The target is a HicB family antitoxin from a Pyrinomonadaceae bacterium, possibly a single domain of it: MNAAQYTYEAMWSEEERTFIARVTEFPSLAARGDSRGSSLRSLRRVVDAVVKDLAKSGEEIPEPSNGNKRGKK

The starting binder is a nanobody, numbered sequentially along its chain: QVQLQESGGGLVQPGGSLRLSCAASGSTGRIAYMGWYRQDPGKGRELVALILPLGGKLYAGSVKGRFTISRDNAKNTVYLEMSSLKPEDTAVYYCNALVRIRKGRFENFWGQGTQVTVSS

The two are predicted to dock like this:
């Protein structure tokens, strides 16, 4: 399972005056950035590291959300 | 179930140091990773540091080089060594654990938080 299959969103936070990216499958993970894209790239790097470590340790990793089945053949 | 108990917060002068501890109890064998977050009033929690199952460590850019996360597996305890503290580090610090509750399903568990105040 790779991180590209997870559900990412980035939103502007007026209070923090920054973009905040979040990922559905890891609700506690977030990353901030000056743009939507930079926040998502930063978050993706964190998620990739977490998933890689979990997989190497023999742990199960979160499955992508059910919404990822929209493109069924 | 996992329970997390933080300790080590307090008031410190700028440039000072603190060590936070988070003791995990309960079903600790199901913990996938642990980390530290912090939160200013009225804002969301910000990731500060993570420690991963194979010992990989991740830090927020704002604390890299000043904070160190570590783990004592025999005590199921994670530490955050904070040095060169600045007023902007003032926050409530929360311990977090990602815990496998069943195959493919994970939940976050949080401590109650410990206040860190850096003030001249």
């Amino acid at each position: 399972m790779n991180a590209a299959q997870y559900t990412y969103e980035a939103m502007w936070s007026e209070e923090e005056r920054t973009f905040i990216a979040r990922v559905t499958e890891f609700p506690s993970l977030a990353a901030r950035g000056d743009s939507r894209g930079s926040s998502l790239r930063s978050l993706r790097r964190v998620v990739d590291a977490v998933v890689k470590d979990l997989a190497k340790s023999g742990e199960e990793i979160p499955e992508p959300s059910n919404g990822n089945k929209r493109g069924k053949k | 179930q996992v329970q997390l108990q933080e300790s080590g917060g307090g008031l410190v002068q700028p440039g000072g140091s603190l060590r936070l501890s988070c003791a995990a109890s309960g079903s600790t064998g199901r913990i996938a990773y642990m980390g530290w977050y912090r939160q200013d009033p009225g804002k969301g929690r910000e990731l500060v540091a993570l420690i991963l199952p194979l010992g990989g460590k991740l830090y927020a850019g704002s604390v890299k080089g000043r904070f160190t996360i570590s783990r004592d597996n025999a005590k199921n305890t994670v530490y955050l060594e904070m040095s060169s503290l600045k007023p902007e580090d003032t926050a409530v610090y929360y311990c977090n654990a990602l815990v496998r509750i069943r195959k493919g399903r994970f939940e976050n568990f949080w401590g109650q938080g410990t206040q860190v105040t850096v003030s001249s």

The site combines a helix, running from target Val46 to Ser57, with loops around Phe26 and Ser28 and an acidic stretch at Glu59 and Glu60. The binder starts with CDR2 against the helix, CDR3 reaching the loops, and framework Tyr37 hydrogen-bonded to target Ser28. All structures and effects on binding described here come from computation, not experiment.

## Design 1: position 104

In the p.Gly104Phe variant, predicted recognition of the target is about the same. The CDR3 glycine hydrogen-bonds to target Glu60 through its backbone. The variant has no reliable pose, so the fate of that bond is unknown, and the starting design stays.

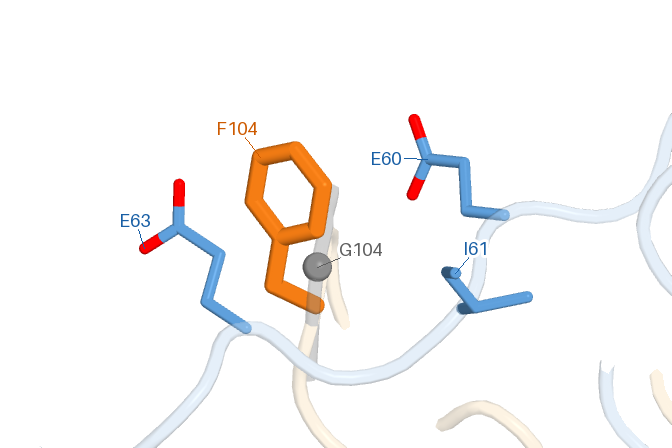
The p.Gly104Phe site, with the old residue gray, the new one orange, and target Glu60, Ile61 and Glu63 blue. Throughout, dashed lines are the polar contacts of just the one model drawn; the text follows the consensus of the predictions, so the two can differ.

## Design 2: position 106

With p.Phe106Asp, the binder is expected to bind less tightly. The CDR3 phenylalanine rests on target Glu60, Ile61 and Pro62. Aspartate cannot be placed with confidence, but it probably gives up nonpolar packing while bringing negative charge to an acidic loop.

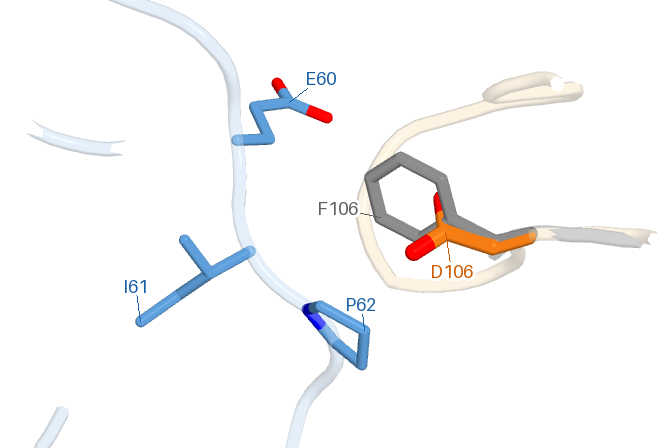
The p.Phe106Asp variant laid onto the earlier pose, beside target Glu60, Ile61 and Pro62.

## Design 3: position 96

Modelled binding after p.Asn96Gln remains comparable. This CDR3 asparagine only grazes target Ser28, which may be why a longer amide matters little. The variant's pose is uncertain, and it is not kept.

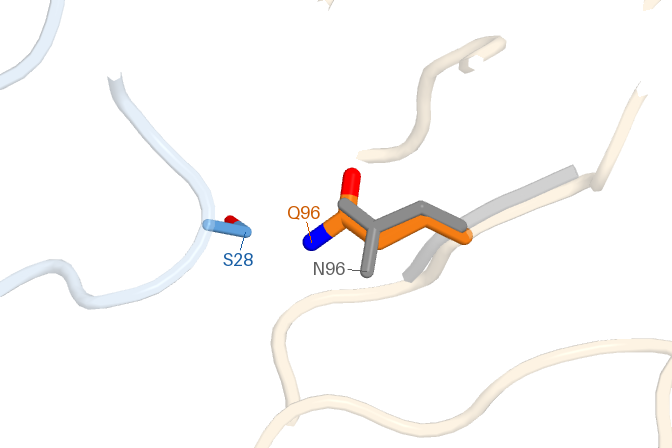
The p.Asn96Gln substitution near target Ser28.

## Design 4: position 33

As a result of p.Tyr33Asn, predicted affinity falls. The CDR1 tyrosine lies against target Phe26 and Val50. No dependable pose emerges, but a small polar amide is presumably a poor cover for this hydrophobic patch.

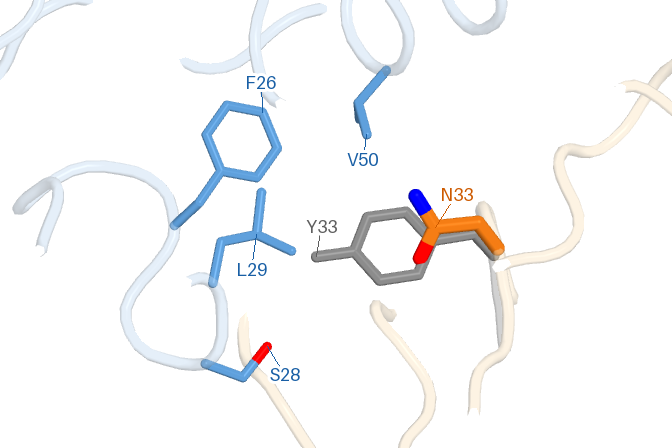
The p.Tyr33Asn substitution with target Phe26, Ser28, Leu29 and Val50.

## Design 5: position 50

After p.Leu50Phe, the binder is predicted to lose affinity relative to the starting design. The CDR2 leucine makes only glancing contact with target Leu29 and Val50. There may be no room for a ring, though the variant's geometry is too uncertain to tell.

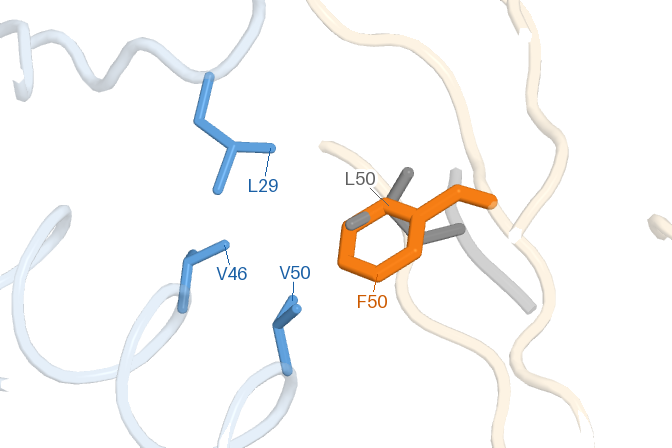
The p.Leu50Phe substitution with target Leu29, Val46 and Val50.

## Design 6: position 58

The p.Leu58Ile substitution is predicted to enhance affinity. In CDR2, leucine packs against target Val46 and Ala49, whereas isoleucine only brushes those residues and Val50. Binder Ala32 also comes to rest on target Glu59. The lighter local contact does not explain the gain, but this becomes the best design so far and Ile58 is carried forward.

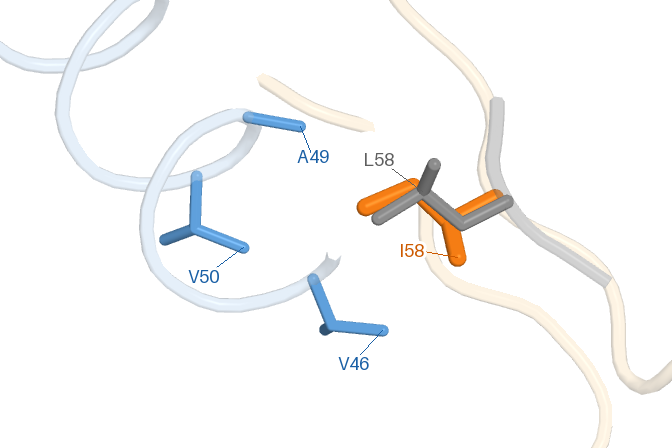
The p.Leu58Ile substitution facing target Val46, Ala49 and Val50.

## Design 7: position 54

In the p.Leu54Trp variant, computed recognition is far poorer than in the best design so far. The CDR2 leucine lies along target Asp53, Lys56 and Ser57, and its backbone hydrogen-bonds to Asp53. Tryptophan yields no trustworthy pose; its rigid double ring may fit badly at this end of the helix.

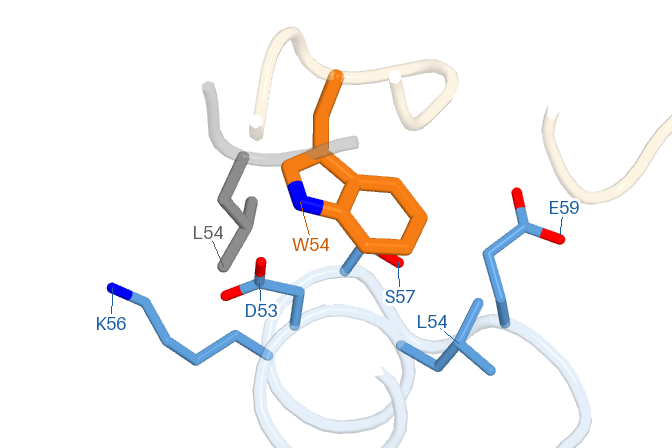
The p.Leu54Trp substitution with target Asp53, Leu54, Lys56, Ser57 and Glu59.

## Design 8: position 52

With p.Leu52Gly, the binder is expected to bind much less tightly. This CDR2 leucine sits against target Val50 and Asp53. The variant's placement is unresolved, but removing the side chain probably leaves a gap against the helix and loosens the loop.

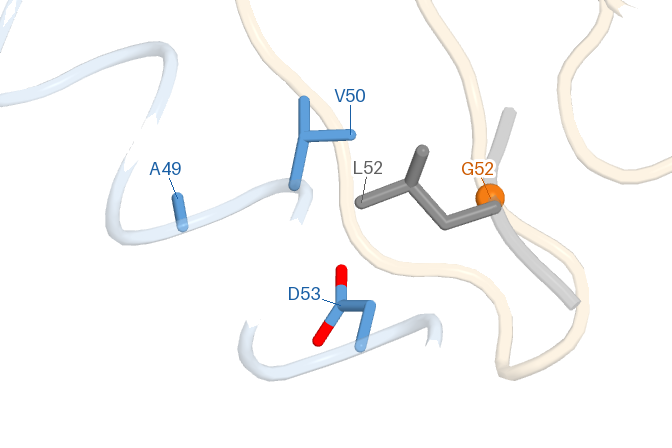
The p.Leu52Gly substitution opposite target Ala49, Val50 and Asp53.

## Design 9: position 54

Predicted binding after p.Leu54Val deteriorates. Valine keeps the backbone bond to target Asp53 and the packing on Asp53, Lys56 and Ser57, while binder Phe106 adds contact with target Glu59. These contacts do not account for the loss; a shorter side chain may simply cover the same residues less well.

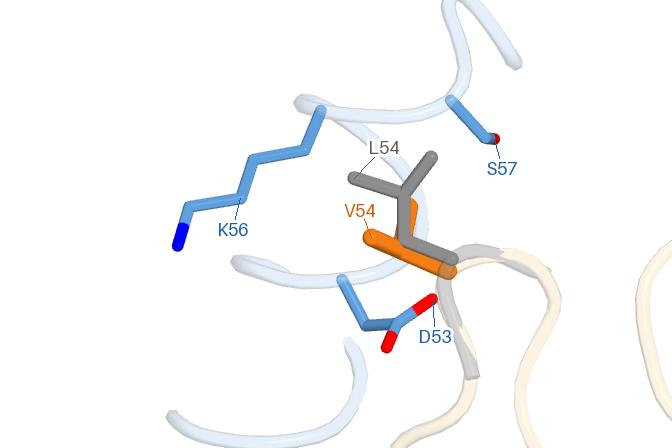
The p.Leu54Val substitution beside target Asp53, Lys56 and Ser57.

## Design 10: position 54

As a result of p.Leu54Pro, computed affinity drops sharply. Proline has no backbone NH to donate and restricts the loop's shape, either of which could disrupt the hydrogen bond that leucine makes to target Asp53. No credible pose is available to check this.

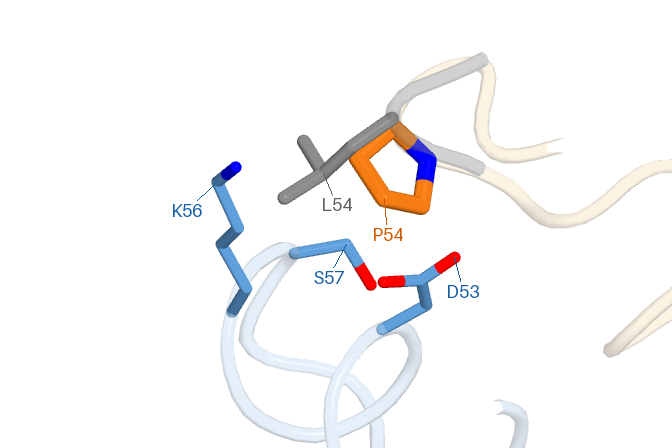
The p.Leu54Pro substitution beside target Asp53, Lys56 and Ser57.

## Design 11: position 54

After p.Leu54Lys, the model shows a large loss in affinity relative to the best design so far. Lysine could in principle pair with target Asp53, but it also brings positive charge to where leucine meets target Lys56. Repulsion is a plausible cause, although the pose is undetermined.

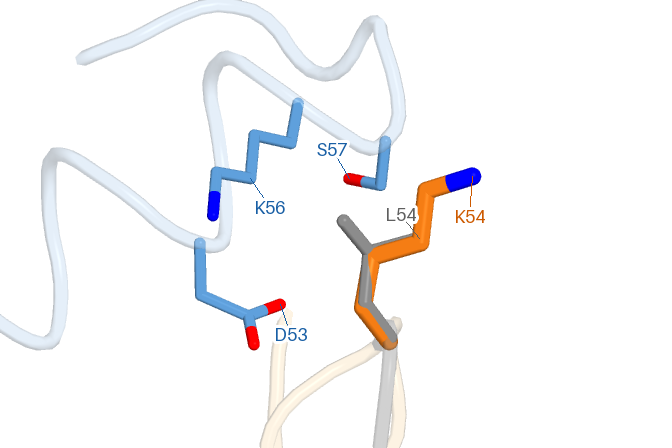
The p.Leu54Lys substitution beside target Asp53, Lys56 and Ser57.

## Design 12: position 33

The p.Tyr33Trp substitution is predicted to reduce affinity. Tryptophan retains the packing on target Phe26 and Val50 and also reaches Leu29. However, binder Ala32 loses its packing on target Glu59, Arg100 its packing on Glu60, and Gly104 its backbone bond to Glu60. The larger ring seems to gain local contact at the expense of the hold on the acidic loop.

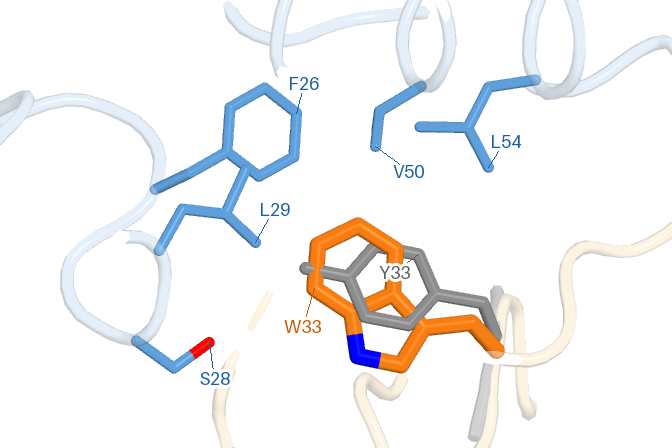
The p.Tyr33Trp substitution with target Phe26, Ser28, Leu29, Val50 and Leu54.

## Design 13: position 54

In the p.Leu54Arg variant, predicted recognition is poorer. Arginine preserves leucine's backbone bond and packing but forms no salt bridge with target Asp53. Binder Glu46 gains contact with target Arg32, while binder Ala32 and Arg100 lose packing on target Glu59 and Glu60, respectively. As with lysine, positive charge near target Lys56 may be unwelcome, though the penalty here is smaller.

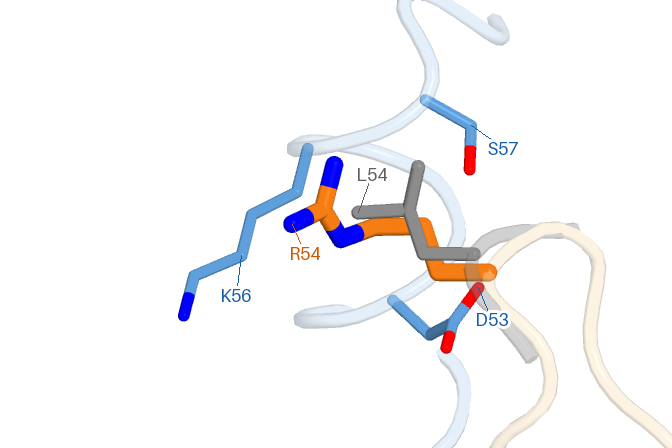
The p.Leu54Arg substitution beside target Asp53, Lys56 and Ser57.

## Design 14: position 54

With p.Leu54Met, the binder is expected to bind more tightly. Methionine keeps the same backbone bond to target Asp53 and the same packing partners, so the contacts alone do not explain the gain. A flexible, uncharged chain may settle more closely along Asp53, Lys56 and Ser57. Met54 joins Ile58 in the best design so far.

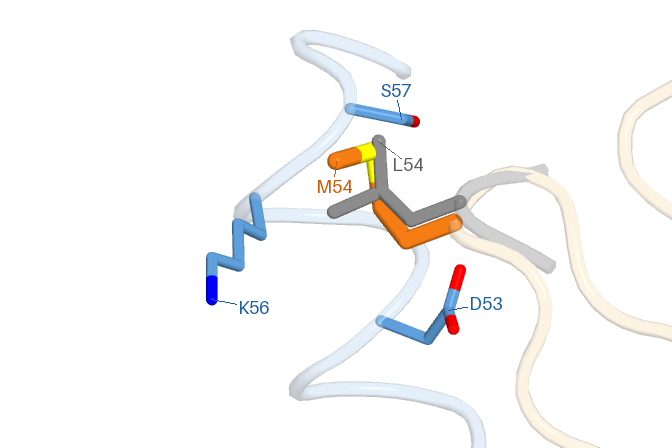
The p.Leu54Met substitution beside target Asp53, Lys56 and Ser57.

## Design 15: position 104

Modelled binding after p.Gly104Asp deteriorates severely. Glycine's backbone bond holds this position next to target Glu60, where another carboxylate could be repelled. The pose is unreliable, but since phenylalanine is tolerated in the starting design, charge is a likelier cause than size.

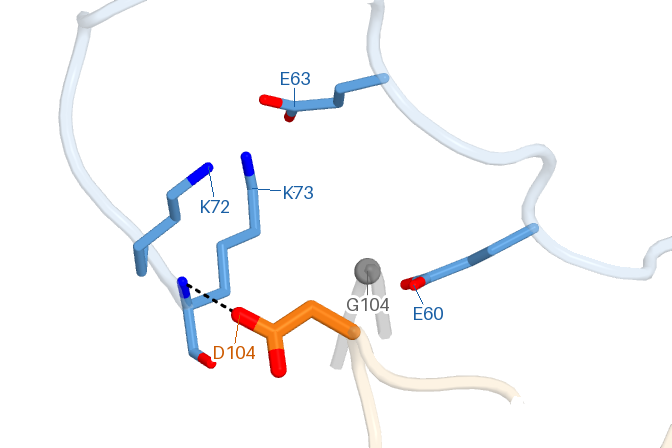
The p.Gly104Asp substitution with target Glu60, Glu63, Lys72 and Lys73.

## Design 16: position 32

As a result of p.Ala32Val, predicted affinity rises greatly. The CDR1 alanine is in only light contact with target Leu54 and Glu59, whereas valine packs against Leu54, probably filling a small hydrophobic gap. Target Glu59 also changes partners: it loses its salt bridge to binder Arg100, forms one with Arg30, and packs against Arg30 and Pro53. Both the packing and this rearrangement may contribute, and Val32 is carried forward.

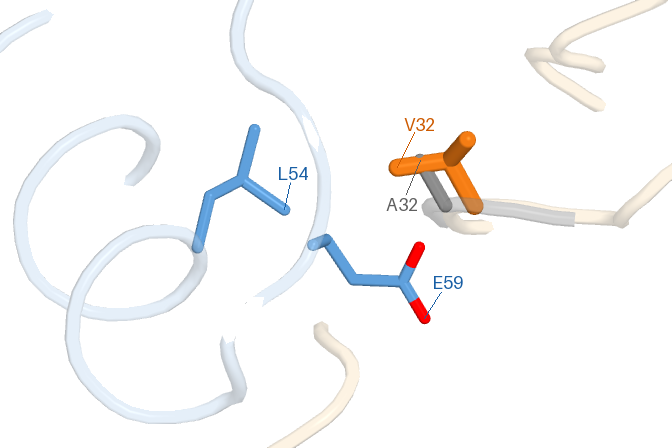
The p.Ala32Val substitution with target Leu54 and Glu59.

## Design 17: position 100

After p.Arg100Tyr, the binder is predicted to have far lower affinity than the best design so far. In that design, the CDR3 arginine lies against target Glu60 and forms a salt bridge with it. Neutral tyrosine cannot replace the charge pair, which likely explains the loss, though its position cannot be modelled reliably.

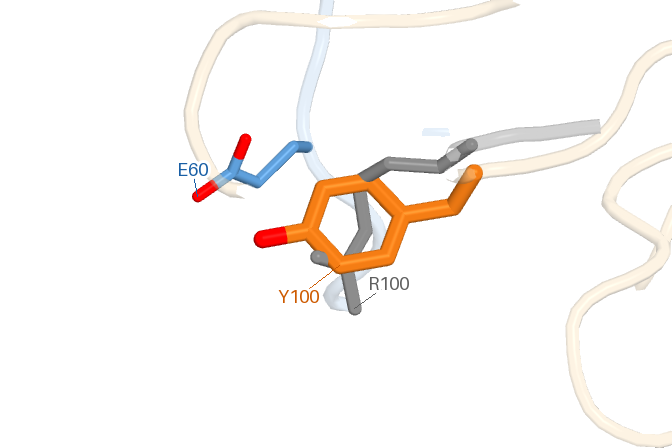
The p.Arg100Tyr substitution near target Glu60.

## Design 18: position 98

The p.Leu98Ile substitution is predicted to lower affinity. The CDR3 leucine packs against target Phe26, while isoleucine merely skims Ser28. Binder Asn96 gains a hydrogen bond to target Ser28, but binder Val32 loses its packing on target Leu54. The new polar bond apparently does not repay the lost hydrophobic contact, and leucine stays.

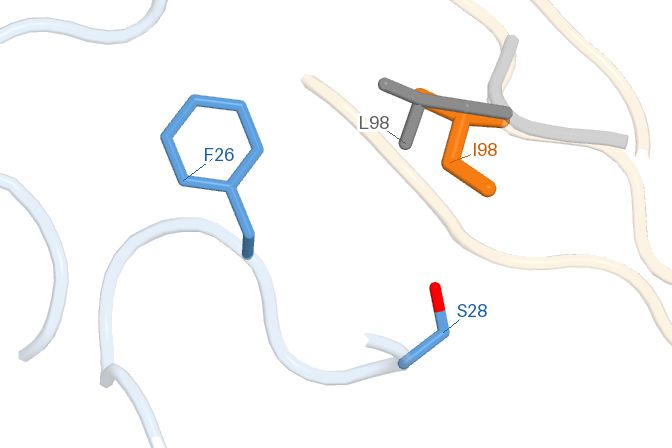
The p.Leu98Ile substitution with target Phe26 and Ser28.

## The resulting binder and what the target wants

The best design overall combines p.Ala32Val, p.Leu54Met and p.Leu58Ile. It has a confidently modelled interface and is predicted to bind far better than the starting nanobody.

Its sequence is: QVQLQESGGGLVQPGGSLRLSCAASGSTGRIVYMGWYRQDPGKGRELVALILPMGGKIYAGSVKGRFTISRDNAKNTVYLEMSSLKPEDTAVYYCNALVRIRKGRFENFWGQGTQVTVSS

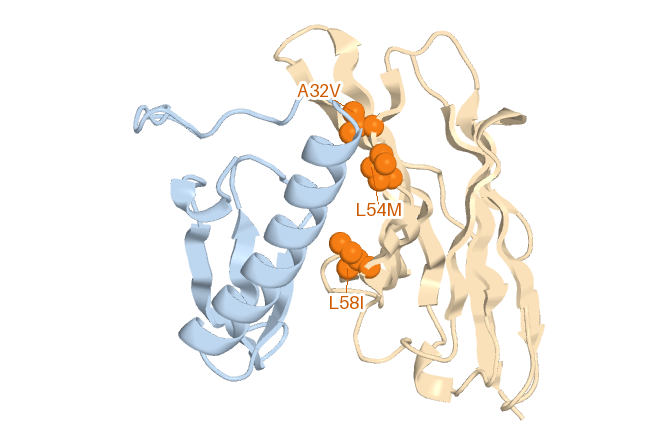
The final complex, with the target pale blue, the binder pale orange, and side chains that differ from the start as orange spheres.

Along the target helix, the predictions favor closely fitted, mostly nonpolar side chains: binder Val32 on target Leu54, Tyr33 and Leu52 on Val50, and Ile58 on Val46 and Ala49. Binder position 54 does best with methionine, its backbone bonded to target Asp53, and binder Leu98 suits target Phe26.

At the acidic loop, they favor positive charge, with binder Arg30 paired to target Glu59 and Arg100 to Glu60. Binder Phe106 covers target Glu60 to Pro62, and the Gly104 backbone bonds to Glu60. Binder Tyr37 and Asn108 hydrogen-bond to target Ser28, though neither is tested by substitution.

The predictions disfavor aspartate at binder positions 104 and 106, tyrosine in place of Arg100, and removal of the side chain at 52. They also argue against larger rings at 33, 50 and 54, asparagine at 33, isoleucine at 98, and valine, proline or positive charge at 54.